Side-chain substitutions in a minibinder against a barstar domain protein

The target is a barstar (barnase inhibitor) domain-containing protein from a Clostridiaceae bacterium.

Target sequence: MKCTDLTVSFADKTKKAKHLHNPNGIDRHKLDALLQQLDEMIYIGCDIDASDEALGLEAEFSTGHAAFFGWCDHLIDEIWYYNNGSEDLEPVDLIINGCPQARLLCHAPEEIAAIITHFCETGERWPGCNWICDDAI

Starting minibinder: NKKSKKARYRKMRNDYRKLPDQFVDAVENDPPSFKEFIADIEEIIEEYEEEDSDSKSSKMYVRKLKSLLNIAKYFLKNP

Computed backbone of the complex, before any changes:
Amino acid sequence: MKCTDLTVSFADKTKKAKHLHNPNGIDRHKLDALLQQLDEMIYIGCDIDASDEALGLEAEFSTGHAAFFGWCDHLIDEIWYYNNGSEDLEPVDLIINGCPQARLLCHAPEEIAAIITHFCETGERWPGCNWICDDAI
Amino acid sequence: NKKSKKARYRKMRNDYRKLPDQFVDAVENDPPSFKEFIADIEEIIEEYEEEDSDSKSSKMYVRKLKSLLNIAKYFLKNP
Repeated sequence: MKCTDLTVSFADKTKKAKHLHNPNGIDRHKLDALLQQLDEMIYIGCDIDASDEALGLEAEFSTGHAAFFGWCDHLIDEIWYYNNGSEDLEPVDLIINGCPQARLLCHAPEEIAAIITHFCETGERWPGCNWICDDAI
Repeated sequence: NKKSKKARYRKMRNDYRKLPDQFVDAVENDPPSFKEFIADIEEIIEEYEEEDSDSKSSKMYVRKLKSLLNIAKYFLKNP
């Protein structure tokens, strides 16, 4: 995959965080193994660090296992958030990411997996969902 | 400058890798662990603010660190 760095932290305090690094790209099977533990995550960070690329996708998980996704291109200084398409502006308390609006949370595990997998393979925001630029919030 | 942006990106990525584990460890352990976590976050914030970067991602990262710092201070006072 294009993804060169993966970081996963778990809600279970007895589980050590996982850090994967491969400058030639992390194997898809290693991502698939981590995604079997999707409902146990509190955080996942994915990075593409290459000659012409500096891309990041991160997710923080709420207590209800909904994901707040941020996508960033660090070379052009662009930030985009997953948008679930609702009009729910109520704040949801997170640990790292403050209190984003509920409309920015993904509640569908299959979409969560698709967003992560698509980024790790392509560096792009998954086209199967909506994204909103940080400037629009 | 692409080289400077990549260096900043790599620094932010390396700092990100630490935060979730450090927070979980501090929640598990006693007040000295929270004090150490708070001190580490304050040092990172100082480093980014001294750089005085115009980068959106750097500014967003500093806001996240400050939010996390407030939560950690709350847990220190209400164990």

Every structure described here, and every gain, loss or lack of change, is computed rather than measured.

The first round changes the binder's Val27 to Glu and Met60 to Phe. Val27 only grazes target Lys13, while Met60 rests on target Ile79. The result is a large predicted gain, and the variant becomes the incumbent, the design on which further substitutions are made. In a shifted pose, Glu27 meets target Lys16, and Phe60 lies against target Gly56, Leu57, Glu58, Gly70, Cys72 and His74. The strand glycines plausibly leave room for a flat ring, although neither substitution can be credited alone.

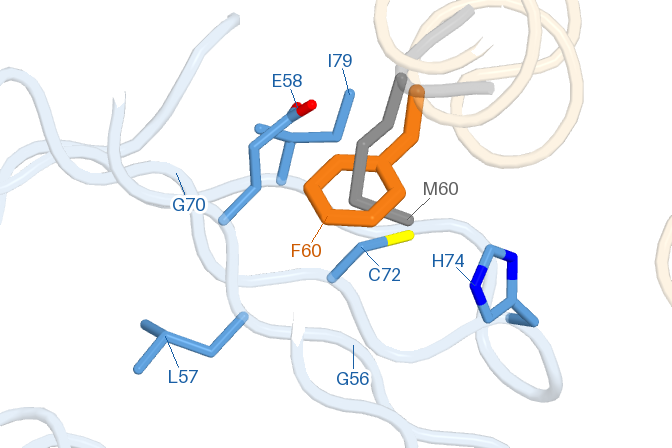
Met60 to Phe, with the old binder laid onto the new pose, shows the old side chain in gray, the new in orange, and target residues including Gly56, Gly70 and Ile79 in blue. Here and below, any dashes link polar atoms that lie close in one sampled model; the text follows the consensus of the predictions, so the two can differ.

Round two takes binder Lys5 to Thr, Lys64 to Arg and Ile71 to Glu. On the target, Lys5 brushes Asp77, Lys64 forms a salt bridge with Asp47, and Ile71 contacts Ile96. Predicted binding is greatly reduced. Thr5 skims target His74, Arg64 keeps the bridge and adds hydrogen bonds, and Glu71 moves to target Ser9 and Ala17. Trading a hydrophobic contact for a charge may outweigh what arginine adds.

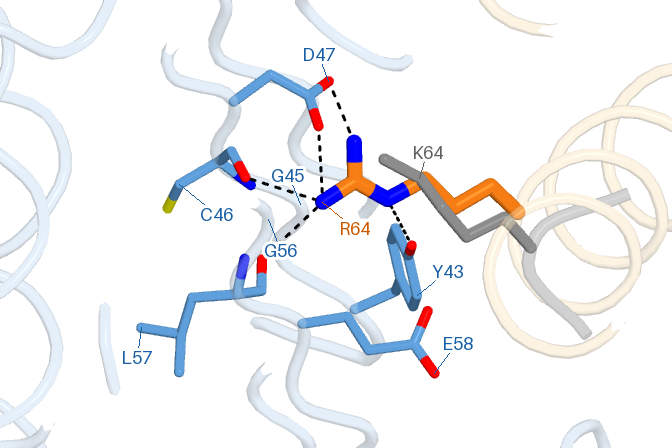
Lys64 to Arg is shown with target Tyr43, Cys46, Asp47 and Leu57.

Round three combines Lys5 to His, Tyr9 to Phe and Tyr61 to Leu. Lys5 is marginally in contact with target Asp77, both tyrosines touch target His74, and Tyr9 also reaches target Asp49 and Ala54. The variant underperforms badly in silico. All three new residues contact His74, but binder Lys56 and Arg63 lose salt bridges to target Asp134 and Glu60, so the cost may arise away from the substituted sites.

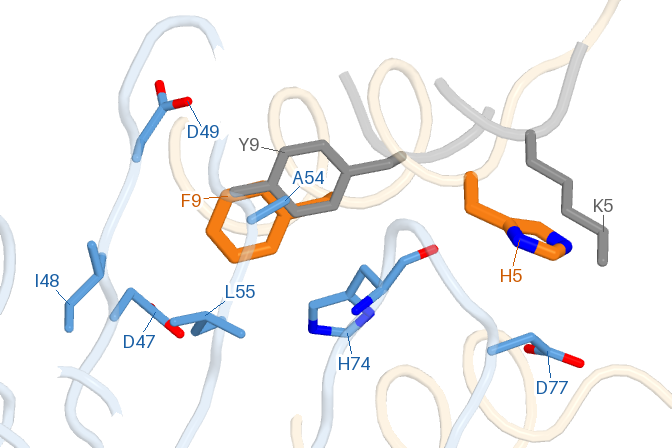
Tyr9 to Phe and Lys5 to His appear beside target Asp49, His74 and Asp77.

Next come Lys6 to Asn, Glu28 to Gln and Phe60 to Leu. Lys6 touches target Ser51 and Leu75, Glu28 pairs with target Lys16, and Phe60 covers the glycine patch. A large predicted loss follows, and the binder cannot be placed reliably. Leucine may cover the patch poorly, though two charged contact residues are removed as well.

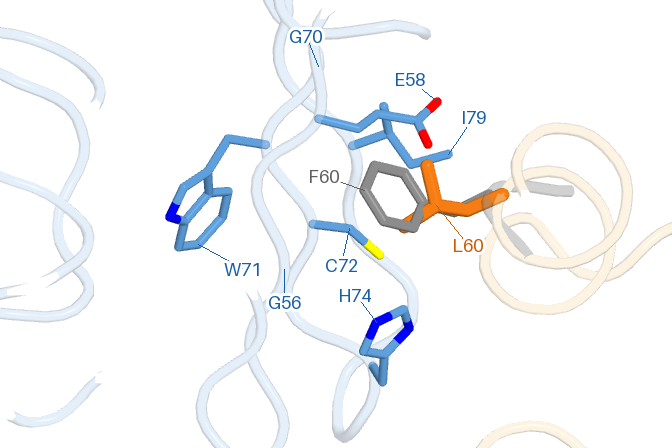
Phe60 to Leu is shown with target Gly56, Gly70, Cys72 and His74.

Round five changes Lys59 to Arg and Lys64 to Gln. These binder lysines bridge to target Asp134 and Asp47 respectively, and Lys59 also touches target Ile79. The variant is predicted to bind much more weakly. The pose shifts, leaving Arg59 without a stable partner and Gln64 against target His74. Losing both bridges may contribute in this setting.

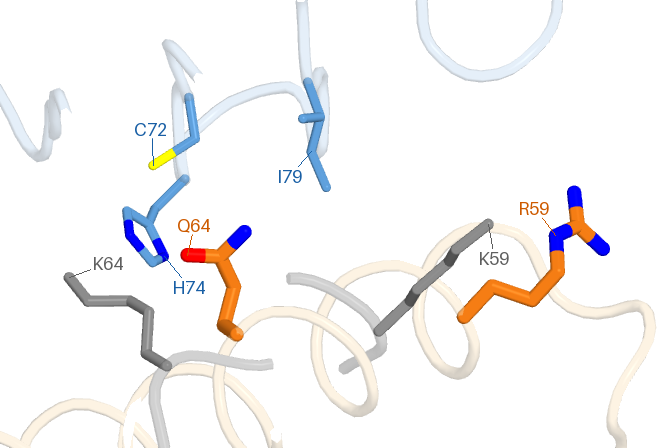
Lys64 to Gln and Lys59 to Arg appear with target Cys72, His74 and Ile79, the old binder overlaid on the new pose.

Round six pairs Lys5 to Arg with Lys56 to Ser. Whereas Lys5 only brushes target Asp77, Lys56 lies along target Asp77, Glu78 and Ile79 and bridges to Asp134 and Asp135. Predicted binding is sharply reduced. Arg5 finds no lasting contact, and Ser56 retains only Asp77, probably because a short, neutral side chain cannot span this acidic cluster.

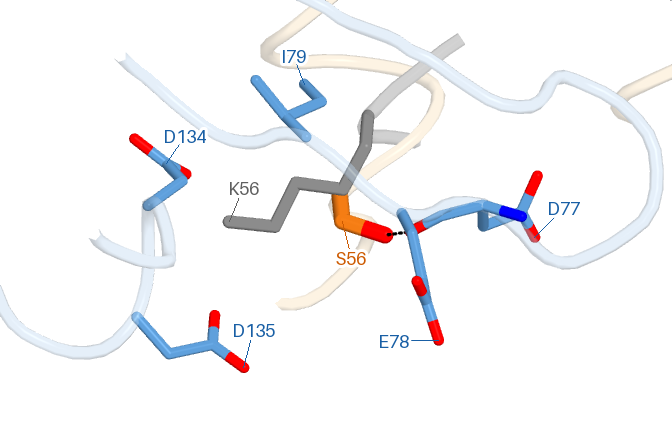
Lys56 to Ser is shown with target Asp77, Asp134 and Asp135.

Round seven makes Lys5 to Met, Lys56 to Tyr and Ile71 to Thr, altering the light touch on target Asp77, the links to the acidic cluster and the contact with target Ile96. The predicted loss is large. No dependable pose emerges, so lost charge at 56 and lost hydrophobic surface at 71 are only candidate explanations.

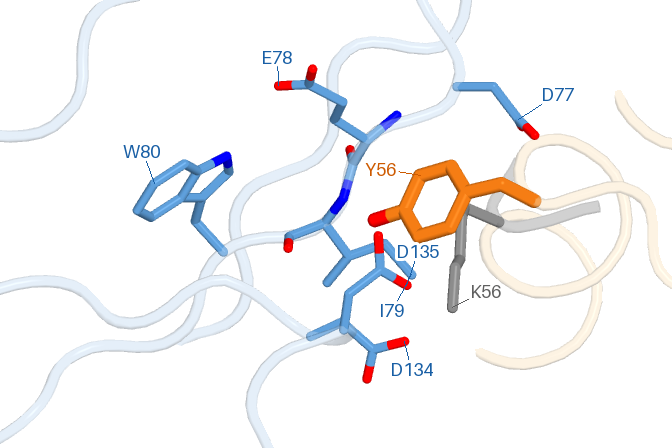
Lys56 to Tyr, laid onto the earlier pose, appears with target Asp77, Trp80 and Asp134.

Round eight changes Arg17 to His and Lys56 to Arg. Arg17 touches target His21 and bridges to target Asp49, while Lys56 occupies the acidic cluster. Predicted binding is essentially unchanged, and the incumbent stays. His17 hydrogen-bonds to target Asp5 and His19, and Arg56 preserves both of lysine's bridges, suggesting that either long cation suits position 56.

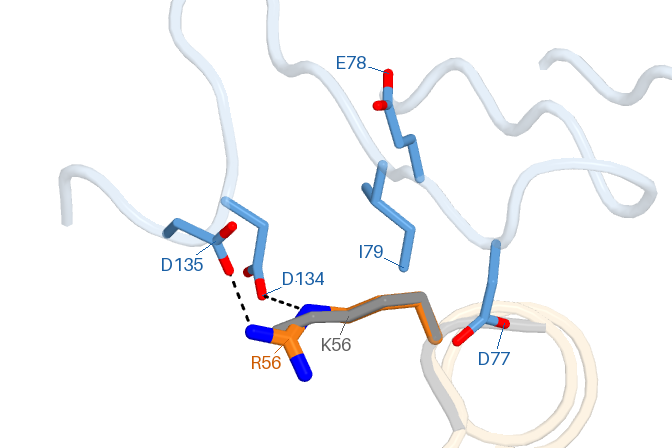
Lys56 to Arg is shown with target Glu78, Asp134 and Asp135.

Round nine introduces Lys56 to Ile, Arg63 to Lys and Ile71 to Phe. Lys56 holds the acidic cluster, Arg63 engages target Glu60, Phe68 and Asn97, and Ile71 meets target Ile96. This design underperforms by a wide margin in silico. The pose moves, Ile56 touches only target Asp77, and Lys63 and Phe71 have no consistent partners. Charge alone may be insufficient at 63, though the effects cannot be separated.

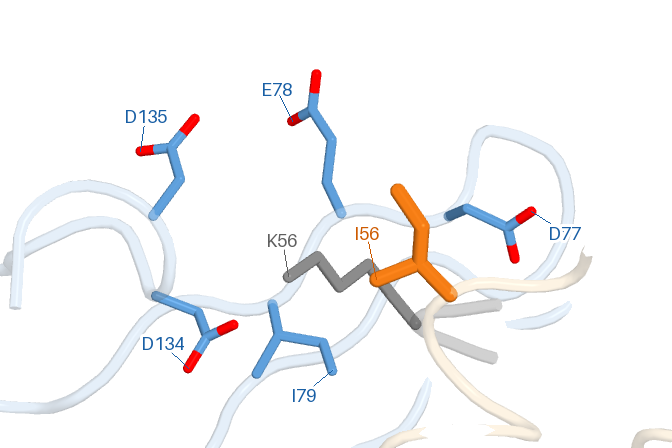
Lys56 to Ile appears with target Asp77, Ile79 and Asp135.

Round ten takes Tyr9 to Arg, Lys66 to Pro and Asn70 to Gln. Tyr9 sits among target Asp49, Ala54 and His74, Lys66 grazes target Asn97, and Asn70 hydrogen-bonds to the backbone of target Ile96. Binding is predicted to be far weaker. There is no trustworthy pose to inspect, but proline lacks a backbone amide hydrogen and may disrupt the binder's third helix.

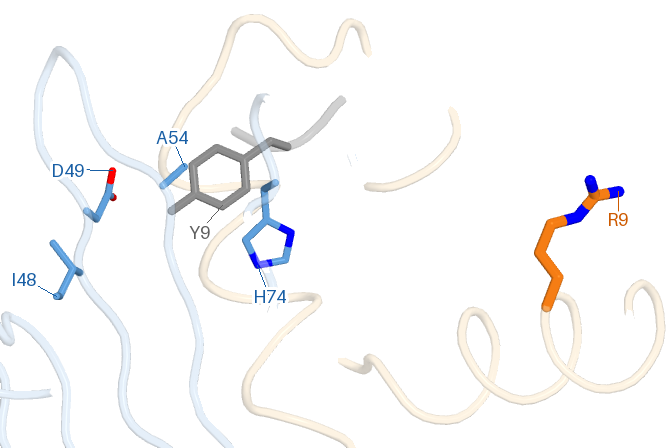
Tyr9 to Arg, laid onto the earlier pose, is shown with target Asp49, Ala54 and His74.

Round eleven changes Asn70 to Glu and Pro79 to Ser, replacing the partner of target Ile96 and a loop residue that skims target Lys13. The outcome is a large predicted loss. Neither new residue holds a contact, and binder Lys56 loses its bridge to target Asp134. Glutamate cannot donate a hydrogen bond as asparagine can, which may matter here.

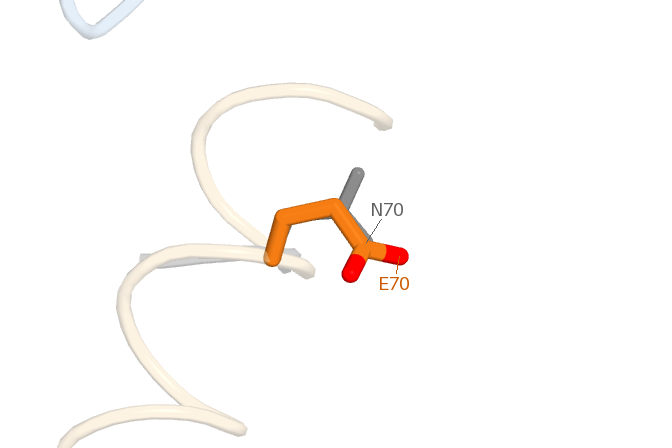
Asn70 to Glu is shown with the old binder laid onto the new pose and no target residue near enough to draw.

Round twelve combines Arg17 to Pro, Ser57 to Gly and Ser67 to Ala. Arg17 contacts target His21 and Asp49; Ser57 hydrogen-bonds to target His74 and Asp77, and Ser67 to target Glu60 and Asn97. Predicted binding falls steeply. Pro17 disengages, Gly57 keeps only its backbone bond to Asp77, and Ala67 rests on target Tyr43 and Ile96. Both the missing hydroxyls and helix destabilization by proline and glycine could contribute.

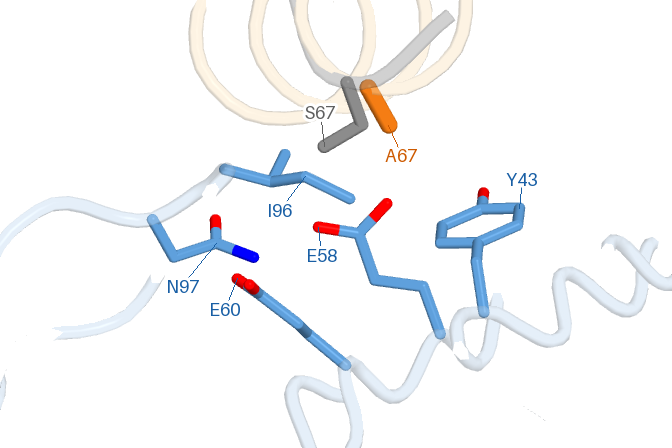
Ser67 to Ala appears with target Tyr43, Glu60, Ile96 and Asn97.

Round thirteen makes Arg10 to Phe, Glu27 to Lys and Lys64 to Asn. Arg10 lightly touches target Asp49 through Ser51, Glu27 lies against target Lys16, and Lys64 pairs with target Asp47. The variant strongly underperforms in silico, and its placement is uncertain. Repulsion between the new Lys27 and target Lys16 is one possible cause.

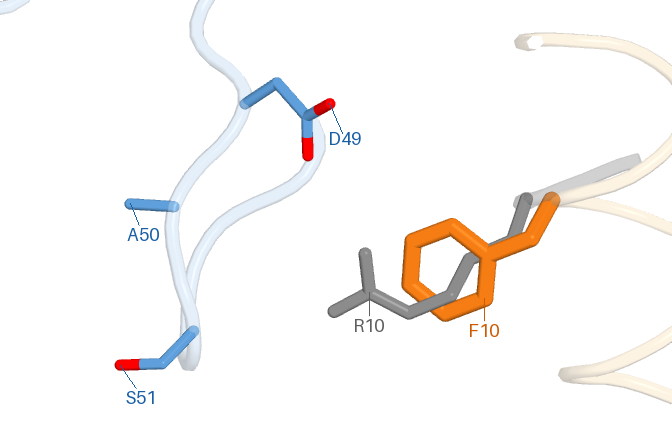
Arg10 to Phe, laid onto the earlier pose, is shown with target Asp49, Ala50 and Ser51.

Round fourteen changes Arg17 to Asp, Lys59 to Arg and Lys64 to Gln, at sites bridging to target Asp49, Asp134 and Asp47 respectively. Predicted binding is improved, and all three pass into the new incumbent. Asp17 contacts target Lys16 and His19, Arg59 bridges to Asp134, and Gln64 hydrogen-bonds to Asp47, which also gains a bridge from binder Arg13. Only Asp17 distinguishes this design from that of round five, so it accounts for the reversal in this background. It may help neighboring Arg13 settle differently, but the contacts do not establish a mechanism.

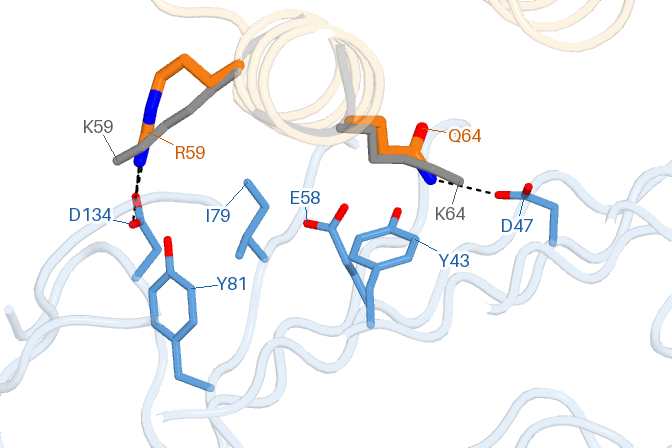
Lys64 to Gln and Lys59 to Arg appear with target Asp47, Ile79 and Asp134.

Round fifteen pairs Phe60 to Tyr with Ile71 to Val. Phe60 covers the glycine patch, and Ile71 now touches target Ser9, Tyr43 and Ile96. A large predicted loss results, without a credible pose. The patch may not accommodate an added hydroxyl, or valine may be too short for its partners.

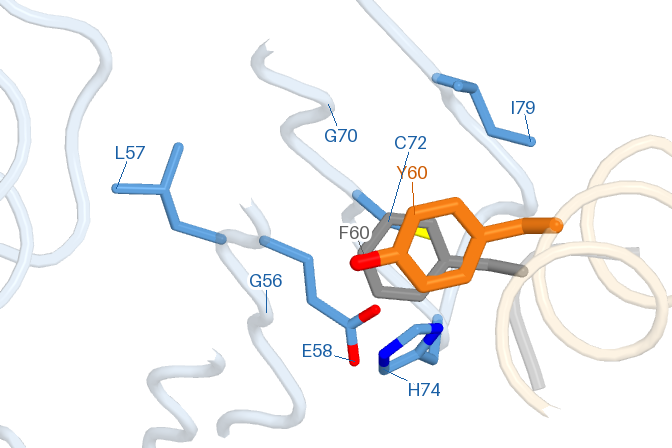
Phe60 to Tyr is shown with target Gly56, Gly70, Cys72 and Ile79.

Round sixteen takes Lys18 to Ile and Ser55 to His. Lys18 scarcely reaches target Lys16, while Ser55, in a loop, hydrogen-bonds to target Asp77. The variant is predicted to bind far more weakly, and its pose is unresolved. Histidine may be too bulky to reproduce serine's bond.

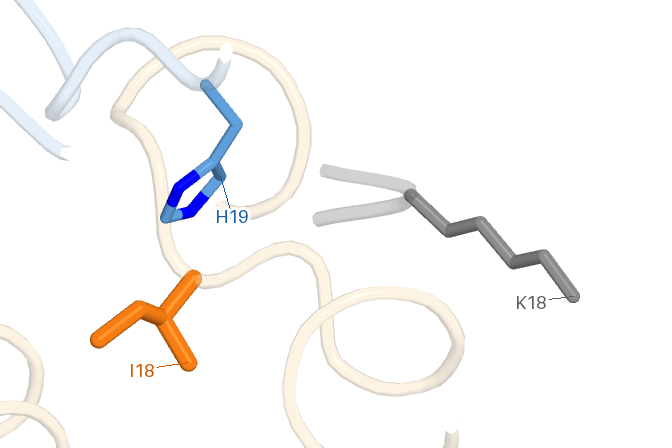
Lys18 to Ile, laid onto the earlier pose, appears with target His19.

Round seventeen changes Lys5 to Asn and Pro20 to Ala in the binder's first helix. Lys5 now has no regular partner, and Pro20 just grazes target Lys16. The variant is predicted to bind more tightly and becomes the incumbent. Asn5 rests on target Leu75 and hydrogen-bonds to its backbone, Ala20 meets target His19, and binder Tyr9 and Tyr16 gain hydrogen bonds to target Asp49 and Tyr43. The new bonds and a more regular helix may both help.

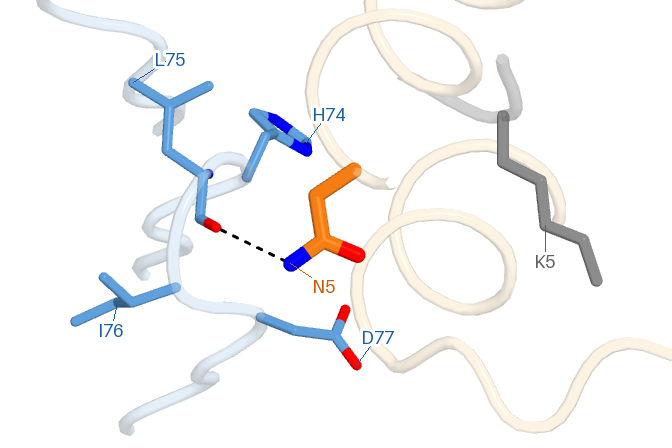
Lys5 to Asn is shown with target His74, Leu75 and Asp77, the old binder overlaid on the new pose.

This incumbent is the best design overall, with a large predicted gain over the start and a confidently modelled interface. It carries Lys5 to Asn, Arg17 to Asp, Pro20 to Ala, Val27 to Glu, Lys59 to Arg, Met60 to Phe and Lys64 to Gln.

Final sequence: NKKSNKARYRKMRNDYDKLADQFVDAEENDPPSFKEFIADIEEIIEEYEEEDSDSKSSRFYVRQLKSLLNIAKYFLKNP

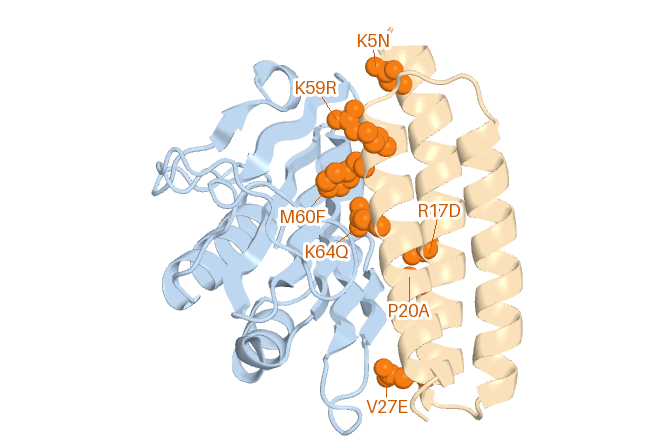
The final complex shows the target in pale blue, the binder in pale orange, and side chains that differ from the start as orange spheres.

Because substitutions come in groups, preferences at single positions remain inferences. On the binder's third helix, the predictions favor phenylalanine at 60 over target Gly56 and Gly70, and isoleucine at 71 against target Tyr43 and Ile96. They favor long cations at 56 and 59 facing target Asp134 and Asp135, and arginine at 63 facing target Glu58 and Glu60. Serines at 55, 57 and 67 and asparagine at 70 supply short-range hydrogen bonds. On the first helix, Tyr9, Arg10 and Arg13 engage the target's acidic strands, with Asn5, Ala20 and Glu27 extending the interface, while the Arg59 and Gln64 pair is favored only alongside Asp17. The predictions disfavor designs that put proline into a helix, remove the charge at 56, reverse it at 27, or replace Phe60, Ile71 or the small hydrogen-bonding residues, even with close chemical relatives.